Side-chain swaps in a nanobody designed against an immunity protein 63 domain

A surface that mixes exposed hydrocarbon with charge poses a double problem: a binder must cover the greasy parts without stripping water from charges it cannot partner. The site studied here, on an immunity protein 63 domain-containing protein from Eubacteriales, was of this kind, with helices bearing hydrophobic side chains and neighbouring strands bearing glutamates. All structures were computed, and every verdict on binding rests on a prediction rather than a measurement.

Target sequence: MEVKILETDELKNEMECQINSVLPDLSLNNINFSIGTDNSPEGIYIYMQNDMYHYVITEKGKVCIHRQINTEEEVLWIILNEILFQVALDYAIQNRIPGKDFRRKLFEKEIELFSKFGVNFGRRKDEEINEILKRRPYNDK

Starting nanobody: QVQLVESGGGLVQVGGSLRLSCVVSGSRFYRSTIGWYRQAPGKRREMVADIDPLYEAEYAGSVKGRFTISRDNAKKTSYLQMNNVKPEDTGVYYCRLLTFTEYWGQGTQVTVSS

Predicted structure:
């Protein structure tokens, strides 16, 4: 069974609906739901073209990142990574524990936020964090 | 467009303190490493300190224990607190935002006098 690929405007509406049903105050205003190419304004672009979703980042008139994505779930994952990091960072700053690695509160909050979108998202974020910690363990002062 | 504006430079006496600021315009500040570099007359630009998105800071050996880098993501600003300054700290201080490319400020002059 083939999954329908949404046109760019439909994708935007679907992502807004899914995200705001979980966290109503989040904005996707920092993401351009339109084609991004060389000489596009600097920014983040998410769009459908040729039955594929595309994630593009431009800087200084050049495409720096271009990923092709098959599923709405992966598009959602990418968008959440773009918007939830700042939310978790703000929380960690406001809840800093003197003498503890700043990342403890940040990572806790990231896992909590991603878990609100599904067990699989929470688990995937936890796995990413565990890989980070293997390379750079917490460093409490 | 991303722009970086340094401020806070000036004349400071040996052993004194100075605080530099770098204000960044652009949407990717909080995901990027921001740092401070300096260039003395006739010398190459050298790293002084940087701080990554996870607040992990690194310092050049010559400034460790004397300088502190910080960032305020709400203000898109990095600070370099310079304490116990020495004559060799004299130079133009540039902030650098490391993205998929890199951006530099115009620089601010720091002059350490005896």
């Amino acid at each position: 069974m083939e999954v329908k690929i949404l046109e760019t405007d439909e994708l935007k509406n679907e992502m807004e609906c899914q995200i705001n049903s979980v966290l109503p105050d989040l904005s996707l205003n920092n993401i351009n739901f339109s084609i991004g190419t060389d000489n596009s304004p600097e920014g983040i672009y998410i769009y459908m073209q040729n039955d594929m979703y595309h994630y593009v980042i431009t800087e200084k008139g050049k495409v720096c990142i271009h990923r092709q994505i098959n599923t709405e779930e992966e598009v959602l994952w990418i968008i959440l990574n773009e918007i939830l990091f700042q939310v978790a960072l703000d929380y960690a700053i406001q809840n800093r524990i003197p003498g503890k690695d700043f990342r403890r509160k940040l990572f806790e909050k990231e896992i909590e936020l991603f878990s609100k979108f599904g067990v699989n998202f929470g688990r995937r974020k936890d796995e990413e964090i565990n890989e980070i910690l293997k390379r750079r363990p917490y460093n409490d002062k | 467009q991303v722009q970086l504006v340094e401020s806070g430079g000036g004349l400071v006496q040996v052993g004194g303190s100075l605080r530099l600021s770098c204000v960044v315009s652009g949407s990717r500040f909080y995901r990027s490493t921001i740092g401070w570099y300096r260039q003395a007359p006739g010398k190459r630009r050298e790293m002084v300190a940087d701080i990554d998105p996870l607040y992990e800071a690194e310092y050049a050996g010559s400034v460790k224990g004397r300088f502190t880098i910080s960032r305020d993501n709400a203000k898109k600003t990095s600070y370099l607190q310079m304490n116990n300054v020495k004559p060799e700290d004299t130079g133009v201080y540039y902030c650098r935002l490391l993205t998929f490319t890199e951006y530099w400020g115009q620089g601010t002059q720091v002059t350490v006098s005896s």

Numbering runs sequentially along each chain rather than by an antibody scheme. Each mutant was built on the running best, initially the starting nanobody, and compared with it. Swapped residues always belong to the binder.

1. The first mutant combined L54F and F100Y. Leu54, in CDR2, had rested on target Phe85 and Arg103, and Phe100, in CDR3, on target Ile57, Glu59, Cys64 and Ile65. The pair yielded a tighter predicted binder and became the running best. Phe54 additionally reached target Leu106 and Phe107, while Tyr100 kept the same packing but lost a backbone hydrogen bond to Glu59. Fuller coverage of the helical patch was a plausible cause, though neither swap was isolated.

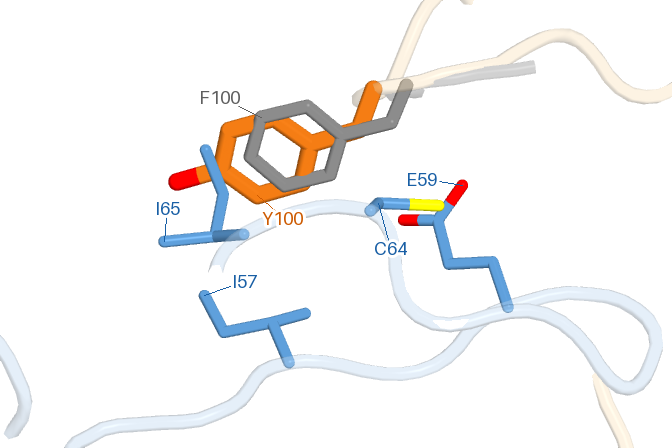
F100Y beside target Ile57, Glu59, Cys64 and Ile65, with the old side chain gray, the new one orange and target residues blue. The close-ups each come from a single predicted structure, whose polar contacts are dashed; only those that persist from model to model count as bonds in the text.

2. F54Y and Y100F added a hydroxyl to the ring on the target's helices and removed one from the ring on its strands. Predicted affinity, set against the running best, came out even, and neither swap was kept. Both rings retained their partners, suggesting that the rings mattered more than the hydroxyls.

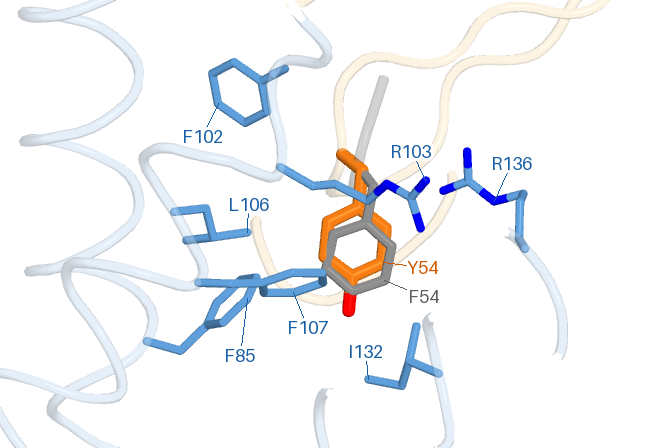
F54Y among target Phe85, Arg103, Leu106 and Phe107.

3. Y30G, Y55F and E102R altered all three loops. Tyr30 had lain against target Gln86 and Leu89, Tyr55 against target Phe102, and Glu102 had made a backbone hydrogen bond to target Lys60. Together they greatly weakened the predicted interaction and were discarded. No reliable binding mode emerged. Glycine removed a packing ring and arginine brought positive charge near Lys60, either of which might have been costly.

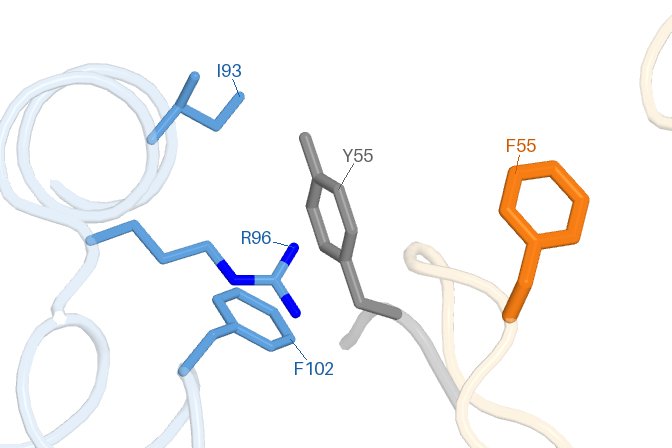
Y55F near target Ile93, Arg96 and Phe102.

4. Y30L again replaced the ring on target Gln86 and Leu89, now alongside T99G and Y100D. Thr99 had hydrogen-bonded to target Glu59, and Tyr100 had covered the strands around it. For predicted binding the set was severely detrimental, and it was dropped. The model could not place the nanobody with confidence. Aspartate seemed a poor substitute for a ring lying between isoleucines and beside a glutamate, but the other swaps also removed contacting side chains.

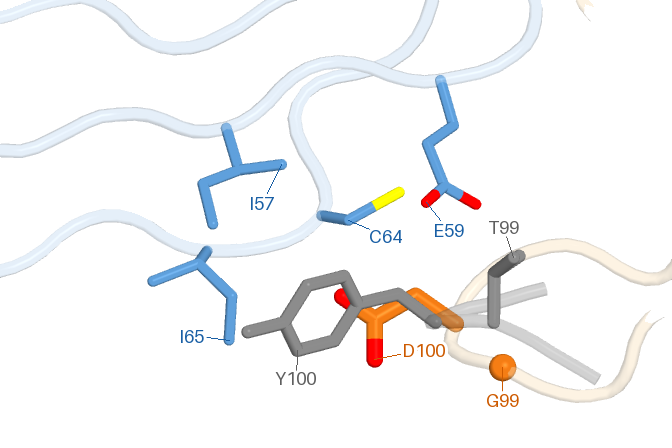
Y100D and T99G, laid onto the earlier design's pose, near target Ile57, Glu59, Cys64 and Ile65.

5. F54Y was applied alone to the ring touching target Phe85, Arg103, Leu106 and Phe107. It yielded a binder predicted to be equivalent to the running best, so Phe54 stayed. Tyrosine kept all four partners. Read with the second mutant, this implied that the hydroxyl at 100 was also dispensable, and pointed to L54F as the likelier source of the first gain.

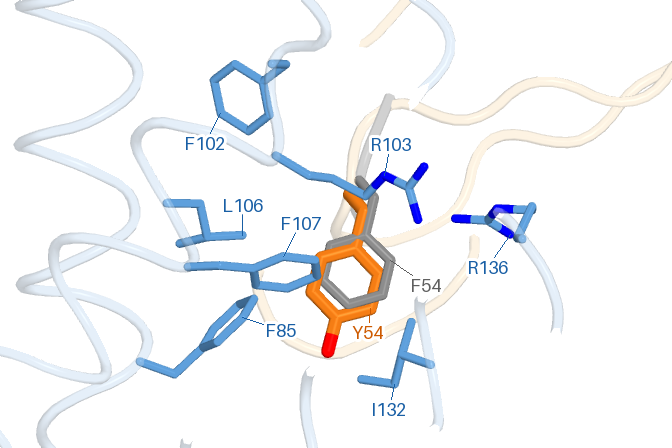
F54Y on its own, facing target Phe85, Arg103, Leu106 and Phe107.

6. F54D replaced that same ring, while T101L replaced a CDR3 threonine that hydrogen-bonded to target Glu59 through both backbone and side chain. Predicted affinity fell far behind the running best, and both were rejected. No dependable complex was obtained. A carboxylate would be costly to bury among hydrophobic residues, even near target Arg103, and leucine had no hydroxyl for Glu59; both may have contributed.

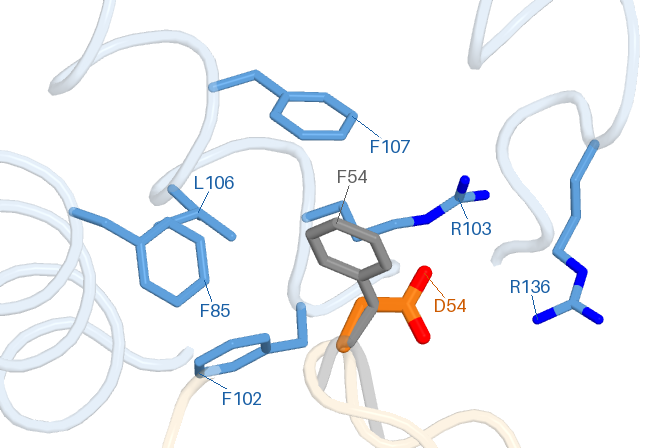
F54D, laid onto the earlier design's pose, near target Phe85, Arg103, Leu106 and Phe107.

7. Y55F alone removed the hydroxyl from the CDR2 ring resting on target Phe102. This strengthened the predicted interaction and was carried forward. Phe55 touched target Ile93 as well as Phe102, and Tyr100 regained the backbone hydrogen bond to Glu59. A wholly nonpolar ring probably sat more comfortably on this patch. The third mutant's loss therefore more likely arose from Y30G, E102R or both.

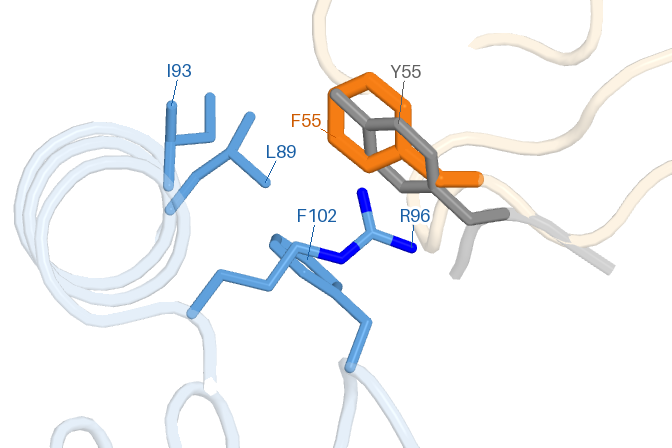
Y55F beside target Leu89, Ile93, Arg96 and Phe102.

8. F54L, E56D and Y103F came next. Phe54 had lain on the target's helices, Glu56 against target Arg136 and near the like-charged Asp101, and Tyr103 had hydrogen-bonded to target Glu42 while touching Glu59 and Lys60. The combination was strongly detrimental to predicted binding and was set aside. Its placement on the target was uncertain. Leu54 had been tolerated in the starting design, so the shortened acid or the missing Tyr103 hydroxyl probably added to the cost.

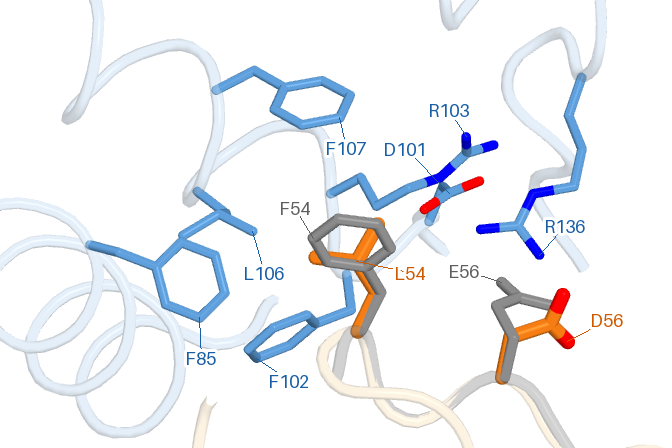
F54L and E56D, laid onto the earlier design's pose, near target Phe85, Asp101, Arg103 and Arg136.

9. F54V and Y100D replaced the rings on target Phe85 and on target Ile57 and Ile65, respectively. They yielded a much looser predicted binder, and the running best stood. No trustworthy arrangement was found. Valine was presumably too short to span the helical patch, and aspartate again faced Glu59, although their separate costs remained unknown.

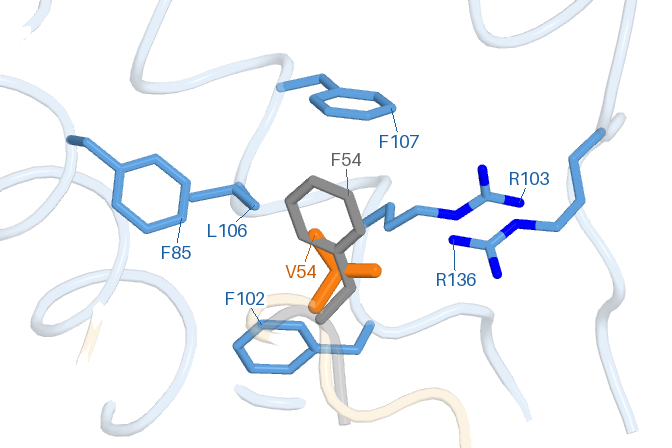
F54V, laid onto the earlier design's pose, near target Phe85, Arg103, Leu106 and Phe107.

10. S32K and I34V changed CDR1 residues with no lasting target contact, and P53K changed a CDR2 proline that only grazed target Phe85, Leu89 and Phe102. Predicted affinity came out ahead, and all three entered the running best. Lys32 formed salt bridges with target Glu42 and Glu59, Lys53 lay against Phe85, and Val34 remained uninvolved. Pairing with two acids was the most evident explanation, though the lysine was never introduced alone.

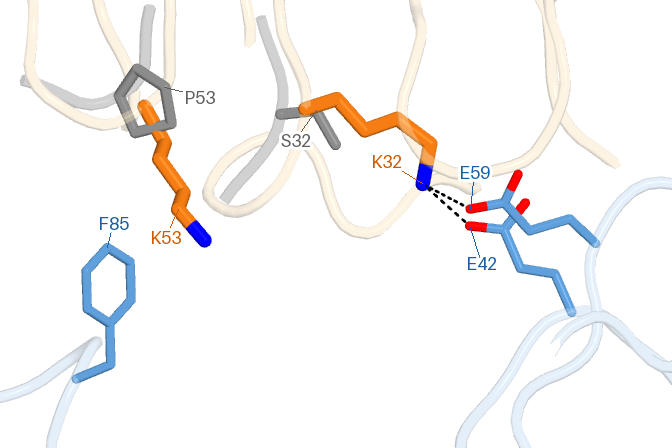
P53K and S32K with target Glu42, Glu59 and Phe85.

11. T101S removed a methyl group from the threonine that hydrogen-bonded to target Glu59 and touched target Lys60. It left the predicted interaction essentially unchanged and was not adopted at this point. Serine preserved those contacts, so the methyl apparently added little.

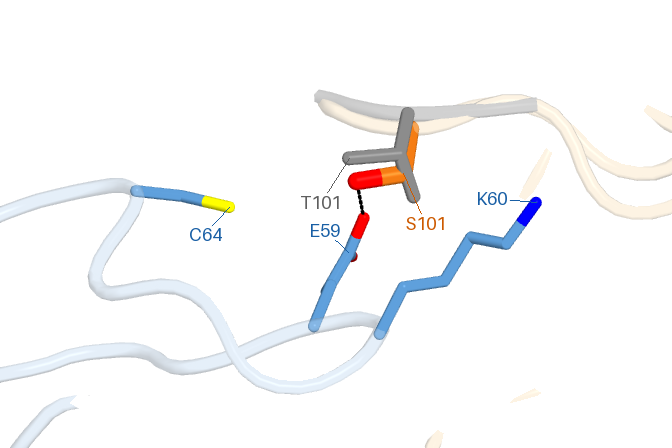
T101S beside target Glu59, Lys60 and Cys64.

12. K32L replaced the lysine bridging target Glu42 and Glu59, and F55H the ring on target Ile93 and Phe102. As far as predicted binding went, the pair was highly detrimental, and neither was retained. The model settled on no convincing complex. The swaps plausibly mismatched both surfaces, putting hydrocarbon beside acids and a polar ring on hydrocarbon.

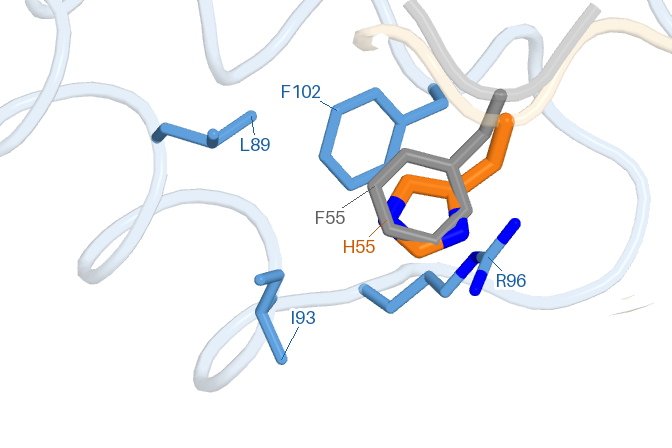
F55H, laid onto the earlier design's pose, near target Leu89, Ile93, Arg96 and Phe102.

13. G26D, R31N and K53D followed. Gly26 had skimmed target Glu42, and Lys53 had rested on target Phe85. Arg31 had also touched Phe85, while hydrogen-bonding to the backbone of target Asn81 and Glu82 and salt-bridging to the latter. The swaps yielded a far looser predicted binder and were abandoned. None of the new residues held a steady contact, and the Lys32 salt bridges disappeared. Shorter side chains and a more negative face probably suited this glutamate-bearing site poorly.

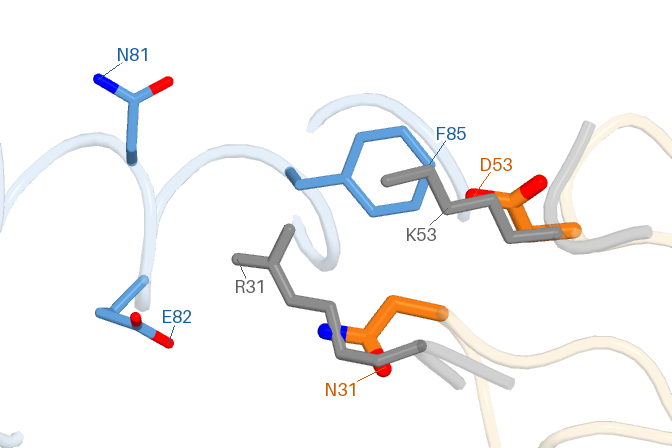
R31N and K53D near target Asn81, Glu82 and Phe85.

14. L98K, T99R and T101S altered CDR3, where Leu98 had no persistent target contact and both threonines hydrogen-bonded to target Glu59. Predicted affinity surpassed that of the running best, and all three were kept. Lys98 made no stable contact, Arg99 merely brushed target Ile57 and Glu59, and Ser101 preserved the threonine's bonds. These contacts did not explain the gain. Since T101S alone had been neutral, longer-range attraction between the added positive charges and the target's acids was one possibility.

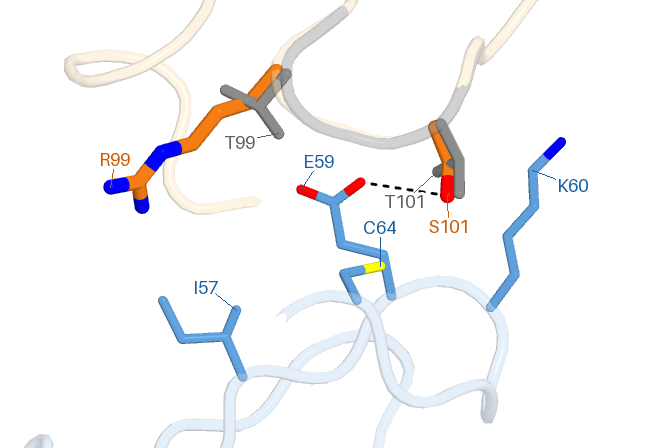
T101S and T99R near target Ile57, Glu59, Lys60 and Cys64.

15. S27D and R28M altered CDR1 residues that hydrogen-bonded to target Glu42, Arg28 doing so through backbone while also touching target Ile44. S101G removed a hydroxyl bonded to target Glu59. The three weakened the predicted interaction and were not kept. Asp27 lost contact, Met28 only packed against Glu42 and Ile44, and Gly101 retained just its backbone bond. Lost hydrogen bonds and a shift toward negative charge were the likely costs.

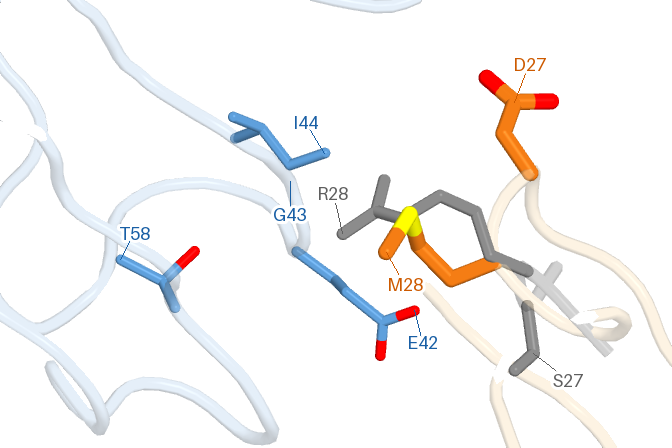
R28M and S27D near target Glu42, Gly43, Ile44 and Thr58.

16. R31M replaced the arginine engaging target Asn81, Glu82 and Phe85. It came with E56D, near target Asp101, and A57I, at a CDR2 position without steady contact. For predicted binding the set was neutral, and the running best stood. Met31 kept only the packing on Phe85, Asp56 gained a salt bridge to target Arg136, and Ile57 of the binder stayed clear of the target. Either the polar contacts of Arg31 were dispensable or gains elsewhere offset their loss.

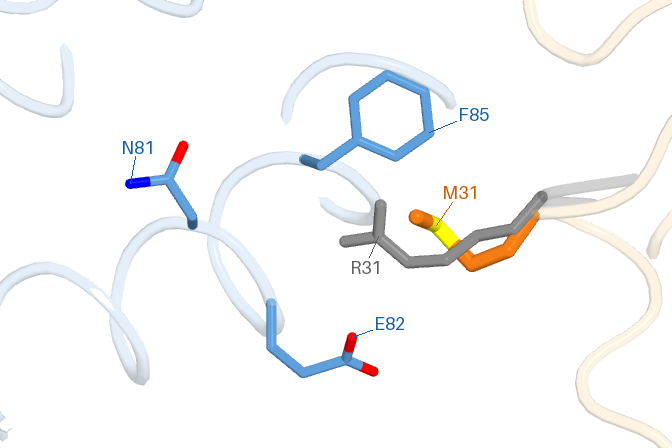
R31M beside target Asn81, Glu82 and Phe85.

The best design overall was the fourteenth mutant, carrying S32K, I34V, P53K, L54F, Y55F, L98K, T99R, F100Y and T101S. It was predicted to bind far better than the starting nanobody, with a confidently modelled interface.

Final nanobody: QVQLVESGGGLVQVGGSLRLSCVVSGSRFYRKTVGWYRQAPGKRREMVADIDKFFEAEYAGSVKGRFTISRDNAKKTSYLQMNNVKPEDTGVYYCRLKRYSEYWGQGTQVTVSS

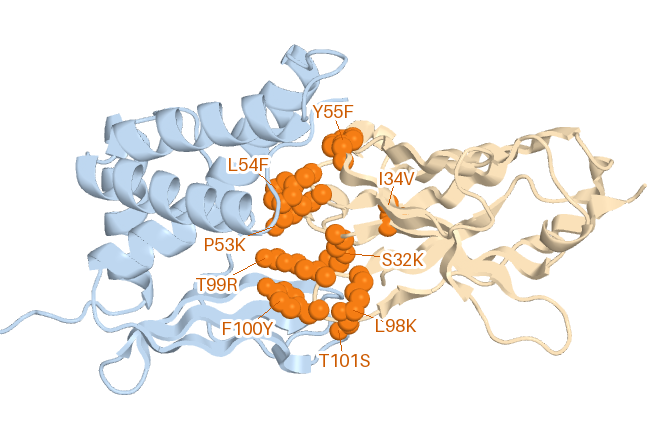
The whole final complex, with the target pale blue, the binder pale orange and side chains that differ from the start as orange spheres.

The predictions favored aromatic rings on the target's hydrophobic surfaces: phenylalanine or tyrosine at binder position 54 against Phe85, Leu106 and Phe107, phenylalanine at 55 against Ile93 and Phe102, and either ring at 100 over Ile57, Cys64 and Ile65. Tyr30, on target Gln86 and Leu89, also appeared worth keeping. Around target Glu42 and Glu59, they favored positive charge and hydrogen-bond donors, namely Lys32, serine or threonine at 101, Ser27 and Tyr103, with basic residues nearby at 98 and 99. They disfavored mutants that shrank the rings, put histidine at 55, stripped donors from the glutamates, or introduced aspartate on the hydrophobic patches or near the target's acids. Most of these preferences came from combined swaps and were therefore less certain than the predicted benefit of Y55F, which was seen in isolation.